# Designing a minibinder for a Hymenobacter STAS/SEC14 protein

How can a small helical protein grip a surface where charged and hydrophobic groups lie side by side? Covering a greasy side chain is generally favorable, but taking water away from a charge carries a cost. This site on a STAS/SEC14 domain-containing protein from Hymenobacter presents both, with leucines and a tryptophan set among acidic and basic residues.

Target sequence: MPIALLSTSEVLDLYHDEENDWLYLDWKGALELANVQEDCQHILTYIGRLGTKKALNDNSHITKISWELVKWVADVYLPATARAGMACVAWVHSQALECRSDVELLLPVADSRPPLLSMFDDVAAAYAWLRSVRLPAAPARR

Starting binder: MSIKTEAIKKLIDALESGDKDKVREALEEFAKYNTSRPAKKIEDALEYLLKDPNITEEELRRYFSNIKAHVEKLLASQ

Computed backbone of the complex, before any changes:
Amino acid sequence: MPIALLSTSEVLDLYHDEENDWLYLDWKGALELANVQEDCQHILTYIGRLGTKKALNDNSHITKISWELVKWVADVYLPATARAGMACVAWVHSQALECRSDVELLLPVADSRPPLLSMFDDVAAAYAWLRSVRLPAAPARR
Amino acid sequence: MSIKTEAIKKLIDALESGDKDKVREALEEFAKYNTSRPAKKIEDALEYLLKDPNITEEELRRYFSNIKAHVEKLLASQ
Repeated sequence: MPIALLSTSEVLDLYHDEENDWLYLDWKGALELANVQEDCQHILTYIGRLGTKKALNDNSHITKISWELVKWVADVYLPATARAGMACVAWVHSQALECRSDVELLLPVADSRPPLLSMFDDVAAAYAWLRSVRLPAAPARR
Repeated sequence: MSIKTEAIKKLIDALESGDKDKVREALEEFAKYNTSRPAKKIEDALEYLLKDPNITEEELRRYFSNIKAHVEKLLASQ
């Protein structure tokens, strides 16, 4: 299965899964607002460039995440991805229970705002779900 | 019903109302009697949200709704 590395940083390896046509985001370490914003801008650029509508957001290697970052993701970043064309995101939880708890407390899942967000315990479940999602043919940005 | 459980229920009601002042008042009582790790996380998250001068009423209601579900889980575990 071809997977192409698009960019890499201290906290993110960003891939394009070419067969499935989605972004794979392999986050790692302790995430703070200051250390992810440049990576998030790169992700937005690639959504626009590739026209991809799906992302697998892998948090399984994250050890810590700040509430400032979770709130920014919910208020600013996810809406921006939707405006760039992102339709759905499969979110894989951190294996660190405290980190998972911090995300779950502030990041609303039952939000009607795009993108469609679904949470998973592991990459395999996220992968299967993301493959199963059928998207409308009309432009997702409307 | 214990004073601990009553404080949890008051916080749930306040979060449902969406009223920042009601949430602040209920959170004060909640924090007095609910000191477990999950309760402290709830307290800290709400304090963080209430201190944000730029948060909109619509955003705050969404966060309150999500946190209310977690407070309900805490109540169920009593």

All structures and outcomes here are computed predictions, with no binding measurements behind them. Each mutant is made from the best design so far, called the reference, and compared with it. Edits always refer to the binder.

## Y48H

Binder Y48 sits in helix 3. What happens when it becomes histidine?

Prediction: Y48H scores far below the reference. Tyrosine rests against target W67 and K71, whereas the mutant cannot be placed reliably on the target. A smaller, more polar ring may cover this patch poorly.

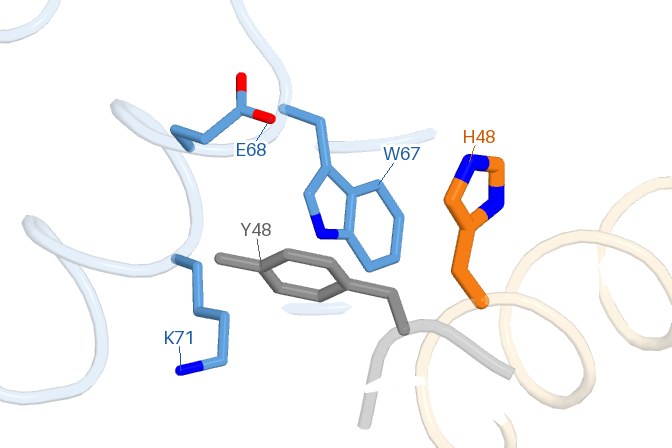
Y48H beside target W67, E68 and K71, with the old side chain gray, the new one orange and target residues blue. Only one of the repeated predictions is pictured each time, with dashes for its possible hydrogen bonds; the text counts only contacts that most of the models share.

## N66K

How does lysine fare in place of binder N66, in helix 4?

Prediction: N66K is strongly deleterious. Asparagine hydrogen-bonds to the target backbone at E104 and L105 and touches P108. Lysine keeps the E104 bond but only packs against L105, and binder L49 loses contact with target L106. The short amide probably fits this backbone better.

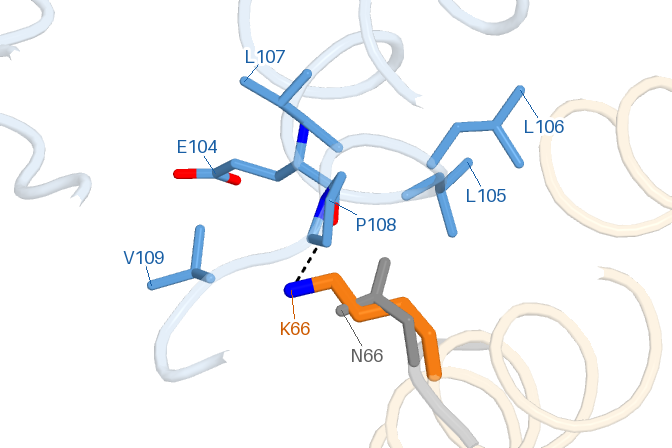
N66K with target residues E104 through V109.

## D44V

What follows from exchanging aspartate for valine in helix 3?

Prediction: With D44V, the modelled interface deteriorates. Both residues lie against target W67, and binder K41 gains contact with target S101, so the contacts do not explain the decline. Valine's modest helix-forming tendency may contribute.

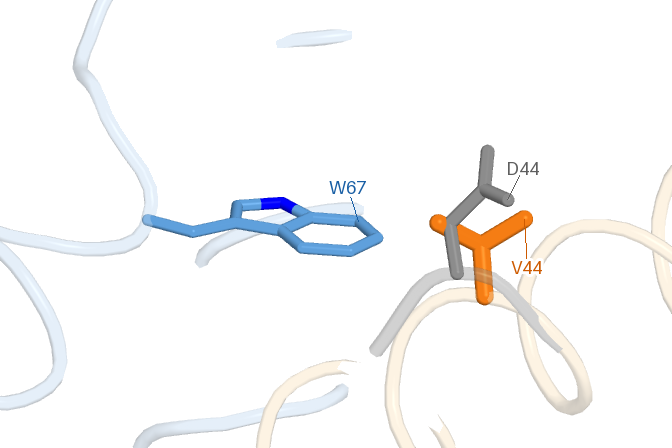
D44V next to target W67.

## R37Y

Binder R37 also lies in helix 3. What does tyrosine do here?

Prediction: R37Y scores below the reference. Arginine packs against target E98 and forms a salt bridge with it. Tyrosine instead touches target L97 and hydrogen-bonds to the E98 backbone, while binder K41 picks up target S101. These gains apparently do not repay the lost charge pair.

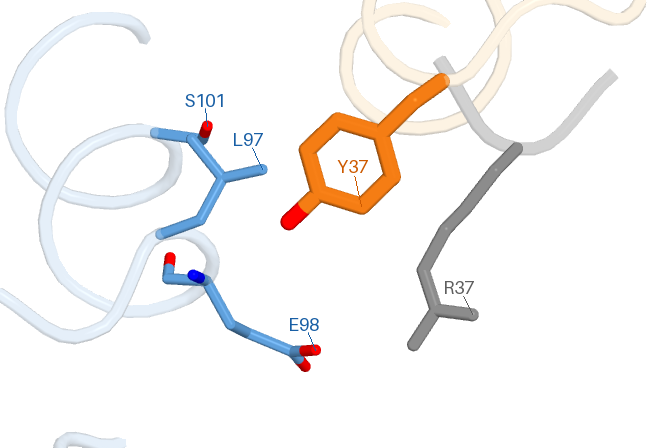
R37Y near target L97, E98 and S101.

## N66R

How does arginine compare with asparagine at binder position 66?

Prediction: N66R is deleterious. Arginine bonds to the backbone of target L106, contacts L107 and P108, and pairs with D111. It gives up asparagine's backbone bonds to target E104 and L105, which seem to be worth more than the new salt bridge.

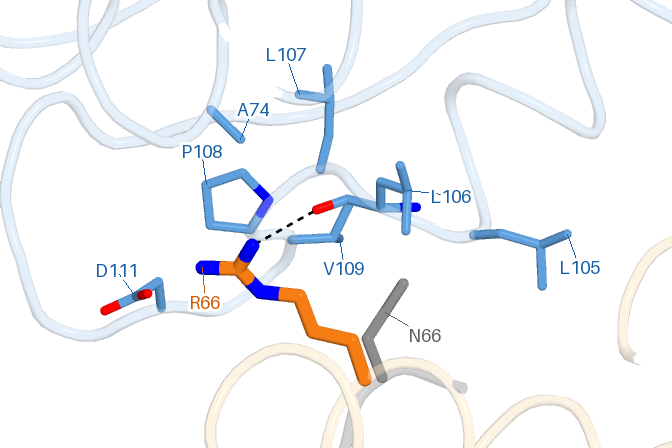
N66R among target A74, L105 through V109, and D111.

## K41L

Suppose binder K41, in helix 3, becomes leucine. What results?

Prediction: The modelled interface deteriorates sharply with K41L. Lysine forms salt bridges with target E98 and D102, and with leucine no dependable binding arrangement emerges. These acids likely need a positive partner.

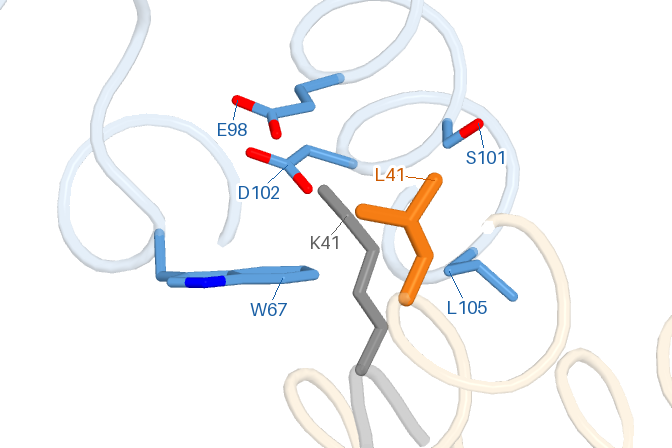
K41L facing target W67, E98, S101, D102 and L105.

## K41W

What about tryptophan at the same position?

Prediction: K41W scores far below the reference. The broad ring lies across target L97, E98 and S101, but lysine's salt bridges are gone. Packing appears to be no substitute for charge here.

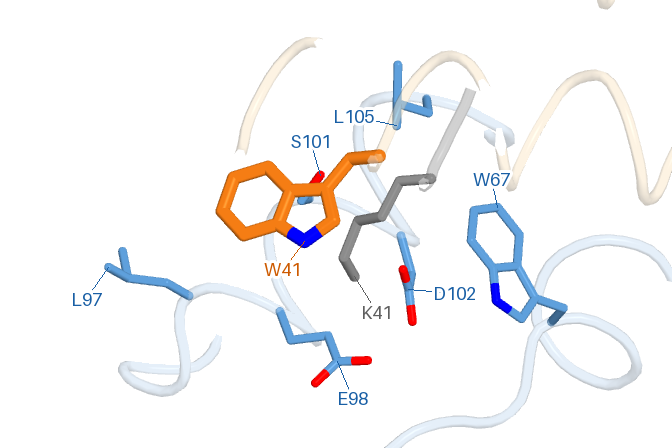
K41W with target W67, L97, E98, S101, D102 and L105.

## L49Y

What is the effect of tyrosine in place of binder L49, in helix 3?

Prediction: L49Y is deleterious. Tyrosine retains leucine's contacts with target K71 and L106 and adds a hydrogen bond to the L106 backbone. However, binder Y63 loses its own contact with L106, suggesting that the larger ring crowds a neighbor.

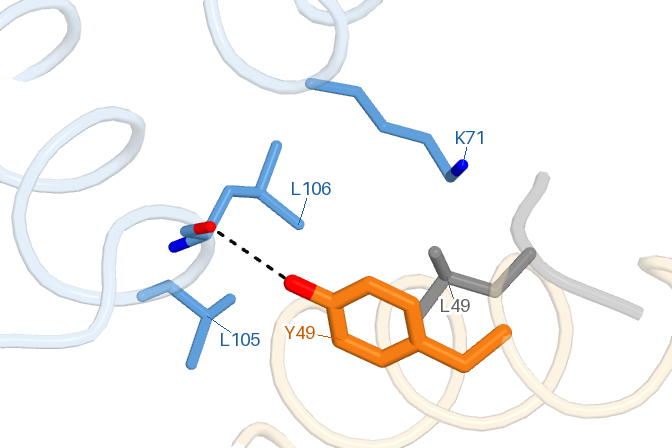
L49Y beside target K71, L105 and L106.

## N66D

Aspartate has nearly the shape of asparagine. How does it perform at binder position 66?

Prediction: N66D scores far below the reference, and the mutant's placement becomes uncertain. Unlike the amide, a carboxylate cannot donate hydrogen bonds to the backbone carbonyls of target E104 and L105, a plausible cause.

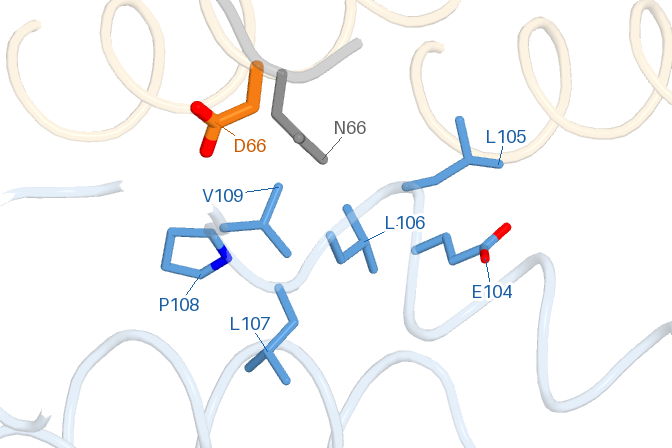
N66D alongside target E104 through V109.

## K41R

What happens when binder K41 becomes arginine?

Prediction: K41R is beneficial. Where lysine pairs with target E98 and D102, arginine keeps the D102 salt bridge and packs against E98. Its longer side chain and flat guanidinium group may fit better while preserving the positive charge. This mutant becomes the reference.

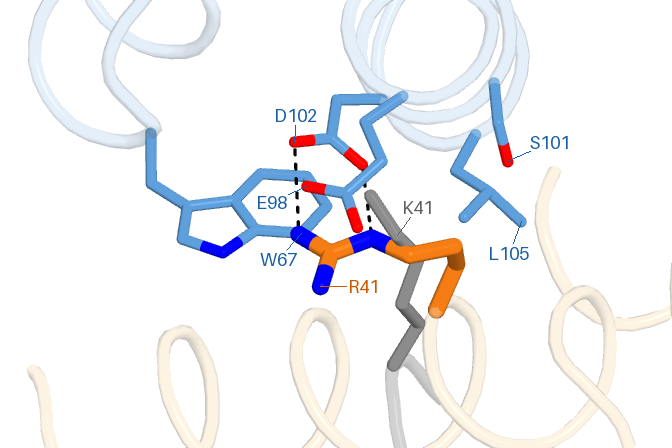
K41R amid target W67, E98, S101, D102 and L105.

## A45L

With K41R carried forward, what comes of enlarging binder A45, in helix 3, to leucine?

Prediction: A45L makes the modelled interface deteriorate greatly. Alanine touches target W67 in this reference, while leucine also reaches L105 and L106, and further contacts appear elsewhere. Those gains do not account for the result, though the space may simply be too tight for leucine.

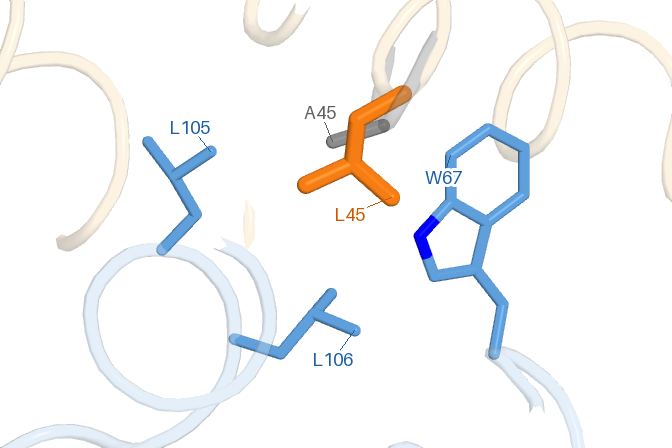
A45L near target W67, L105 and L106.

## E59A

How does the design respond to alanine in place of E59, in helix 4?

Prediction: E59A is neutral and is not kept. Glutamate lies near target D75, another negative charge, whereas alanine makes no lasting target contact. Any repulsion is presumably mild, perhaps screened by water.

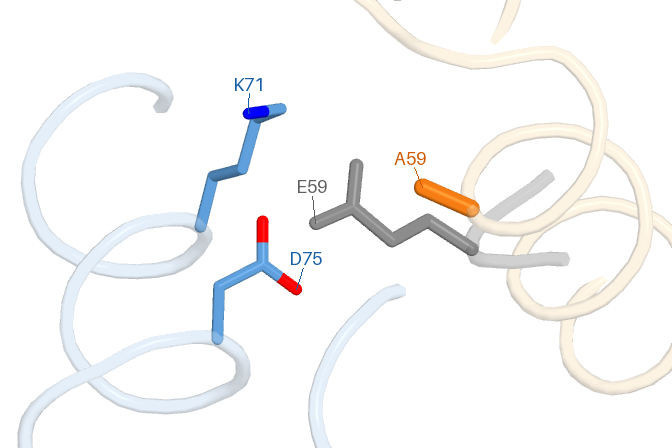
E59A with target K71 and D75.

## R37H

What does histidine do at binder position 37?

Prediction: R37H scores about level with the reference, which stays unchanged. Histidine trades the salt bridge to target E98 for contact with L97. Binder R41 now pairs with E98, possibly offsetting the loss.

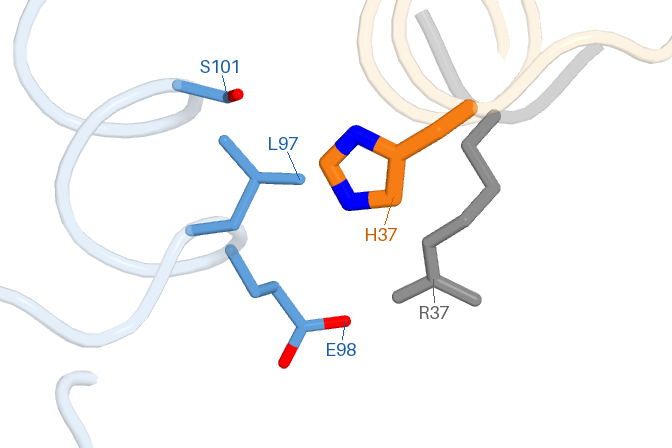
R37H beside target L97, E98 and S101.

## R37F

And how does phenylalanine fare there?

Prediction: With R37F, the modelled interface improves. The ring packs against target L97, E98 and S101, and binder R41 again takes over the E98 salt bridge. Since histidine allows the same handover, the benefit probably comes from fuller hydrophobic packing. Tyrosine was tried alongside K41, so its decline could reflect either that background or its hydroxyl. The reference is now R37F+K41R.

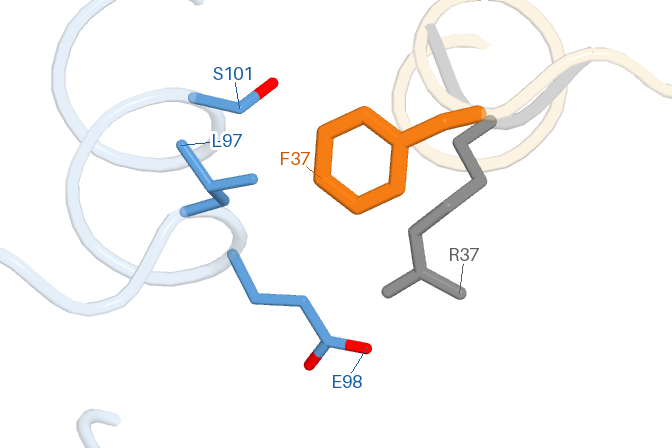
R37F with target L97, E98 and S101.

## I42L

What follows when binder I42, in helix 3, becomes its isomer leucine?

Prediction: I42L scores below the reference. Isoleucine only grazes target L105, while leucine settles against it. Meanwhile binder I67 loses target L105 and binder L49 loses target K71, so the local gain may disturb the surrounding packing.

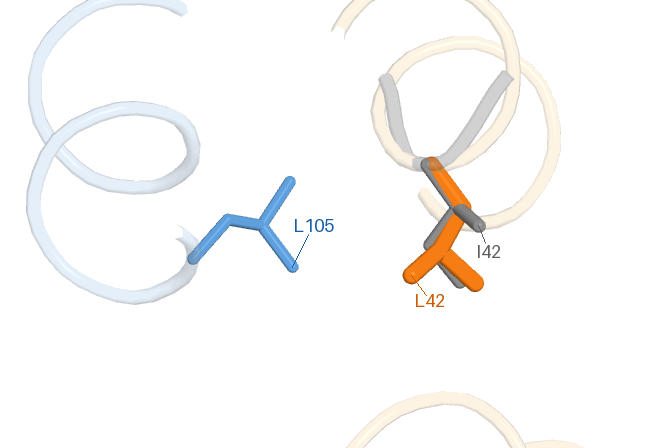
I42L next to target L105.

## Y48F

What is the effect of removing the hydroxyl from binder Y48?

Prediction: Y48F is neutral, and the reference keeps tyrosine. Phenylalanine preserves the contacts with target W67 and K71 and adds E68. The ring, rather than the hydroxyl, seems to do the work.

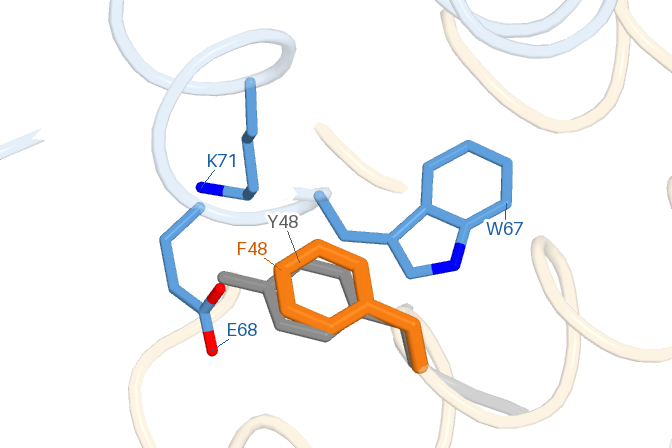
Y48F near target W67, E68 and K71.

## Y63H

Binder Y63 sits in helix 4. How does histidine compare?

Prediction: Y63H is strongly deleterious. Tyrosine nestles among target K71, A74, D75 and L106 and hydrogen-bonds to D75. In the mutant the binder shifts: histidine meets target P108 and V109, and binder F37 leaves target L97, E98 and S101. Tyrosine thus appears to anchor the whole arrangement.

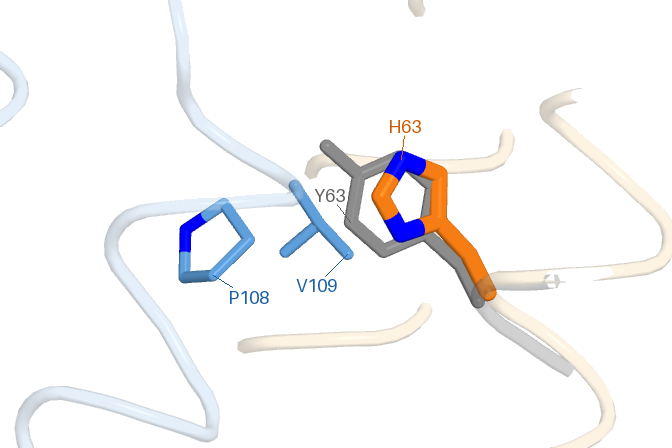
Y63H with target P108 and V109, the old binder superimposed on the new pose.

## Y48R

What happens with arginine at binder position 48?

Prediction: Y48R scores far below the reference. Arginine retains tyrosine's contact with target W67 but not K71, whose positive charge may repel it. Binder D44 also loses its hydrogen bond and packing with W67, and binder F37 parts from target S101.

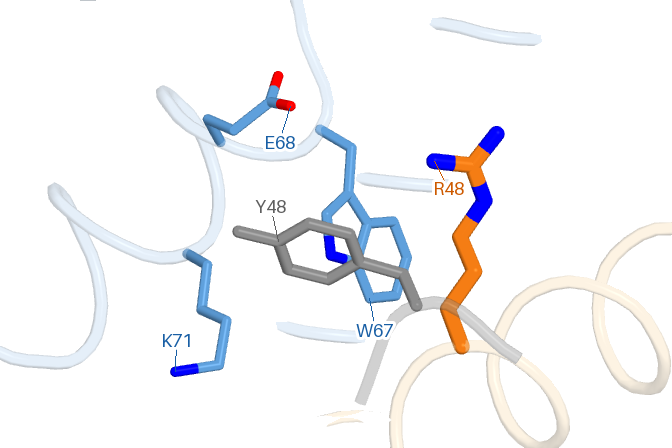
Y48R beside target W67, E68 and K71.

## R41Y

How does tyrosine fare in place of binder R41?

Prediction: The modelled interface deteriorates severely with R41Y. Arginine packs against target E98 and S101 and pairs with E98 and D102, whereas the mutant finds no convincing docking position. As with leucine and tryptophan, the missing charge is the likely reason.

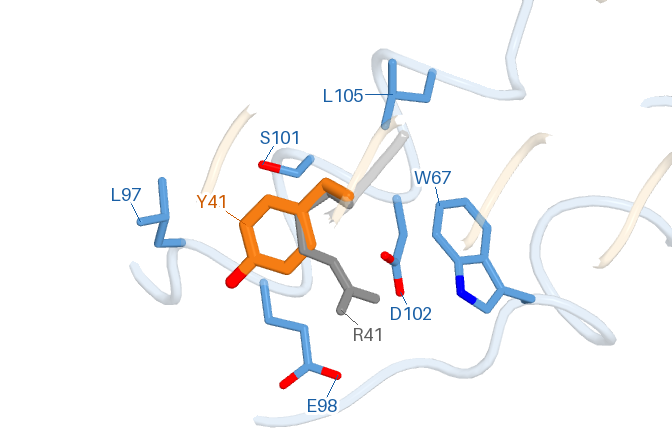
R41Y among target W67, L97, E98, S101, D102 and L105.

## R37F+K41R

The best design overall carries R37F+K41R. It scores far above the starting binder, and its interface is predicted with confidence.

Final binder: MSIKTEAIKKLIDALESGDKDKVREALEEFAKYNTSFPAKRIEDALEYLLKDPNITEEELRRYFSNIKAHVEKLLASQ

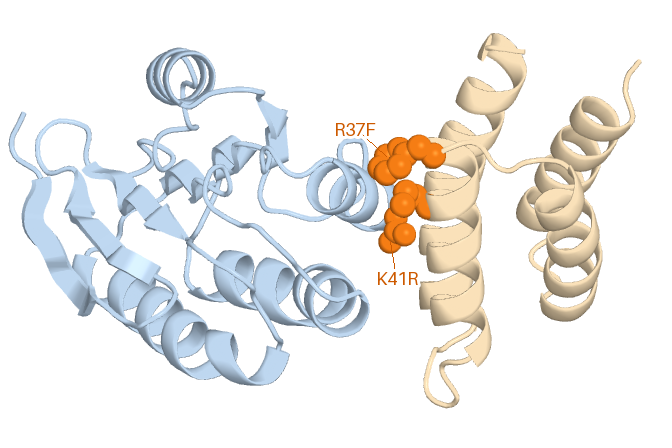
The final complex, with the target pale blue, the binder pale orange and the side chains changed by R37F+K41R as orange spheres.

## What this target wants from a binder

In binder helix 3, the predictions favor a positive charge at position 41, preferably arginine, facing target E98 and D102. With that arginine present, they favor phenylalanine at 37, against target L97, E98 and S101. Position 48 does best with a tyrosine or phenylalanine ring over target W67 and K71. Nearby, binder I42, D44, A45 and L49 are each preferred to the one alternative tried.

In helix 4, the predictions favor tyrosine at 63, which combines packing with a hydrogen bond to target D75, and asparagine at 66, whose neutral amide meets the target backbone at E104 and L105. Binder H70 also engages those residues, but no edit tests its importance.

The models argue against uncharged residues at 41, charged ones at 66, leucine's bulk at 45, histidine at 48 or 63, and arginine at 48. An added contact is not enough for a predicted gain, especially when it displaces a salt bridge, a backbone hydrogen bond or a neighbor's packing.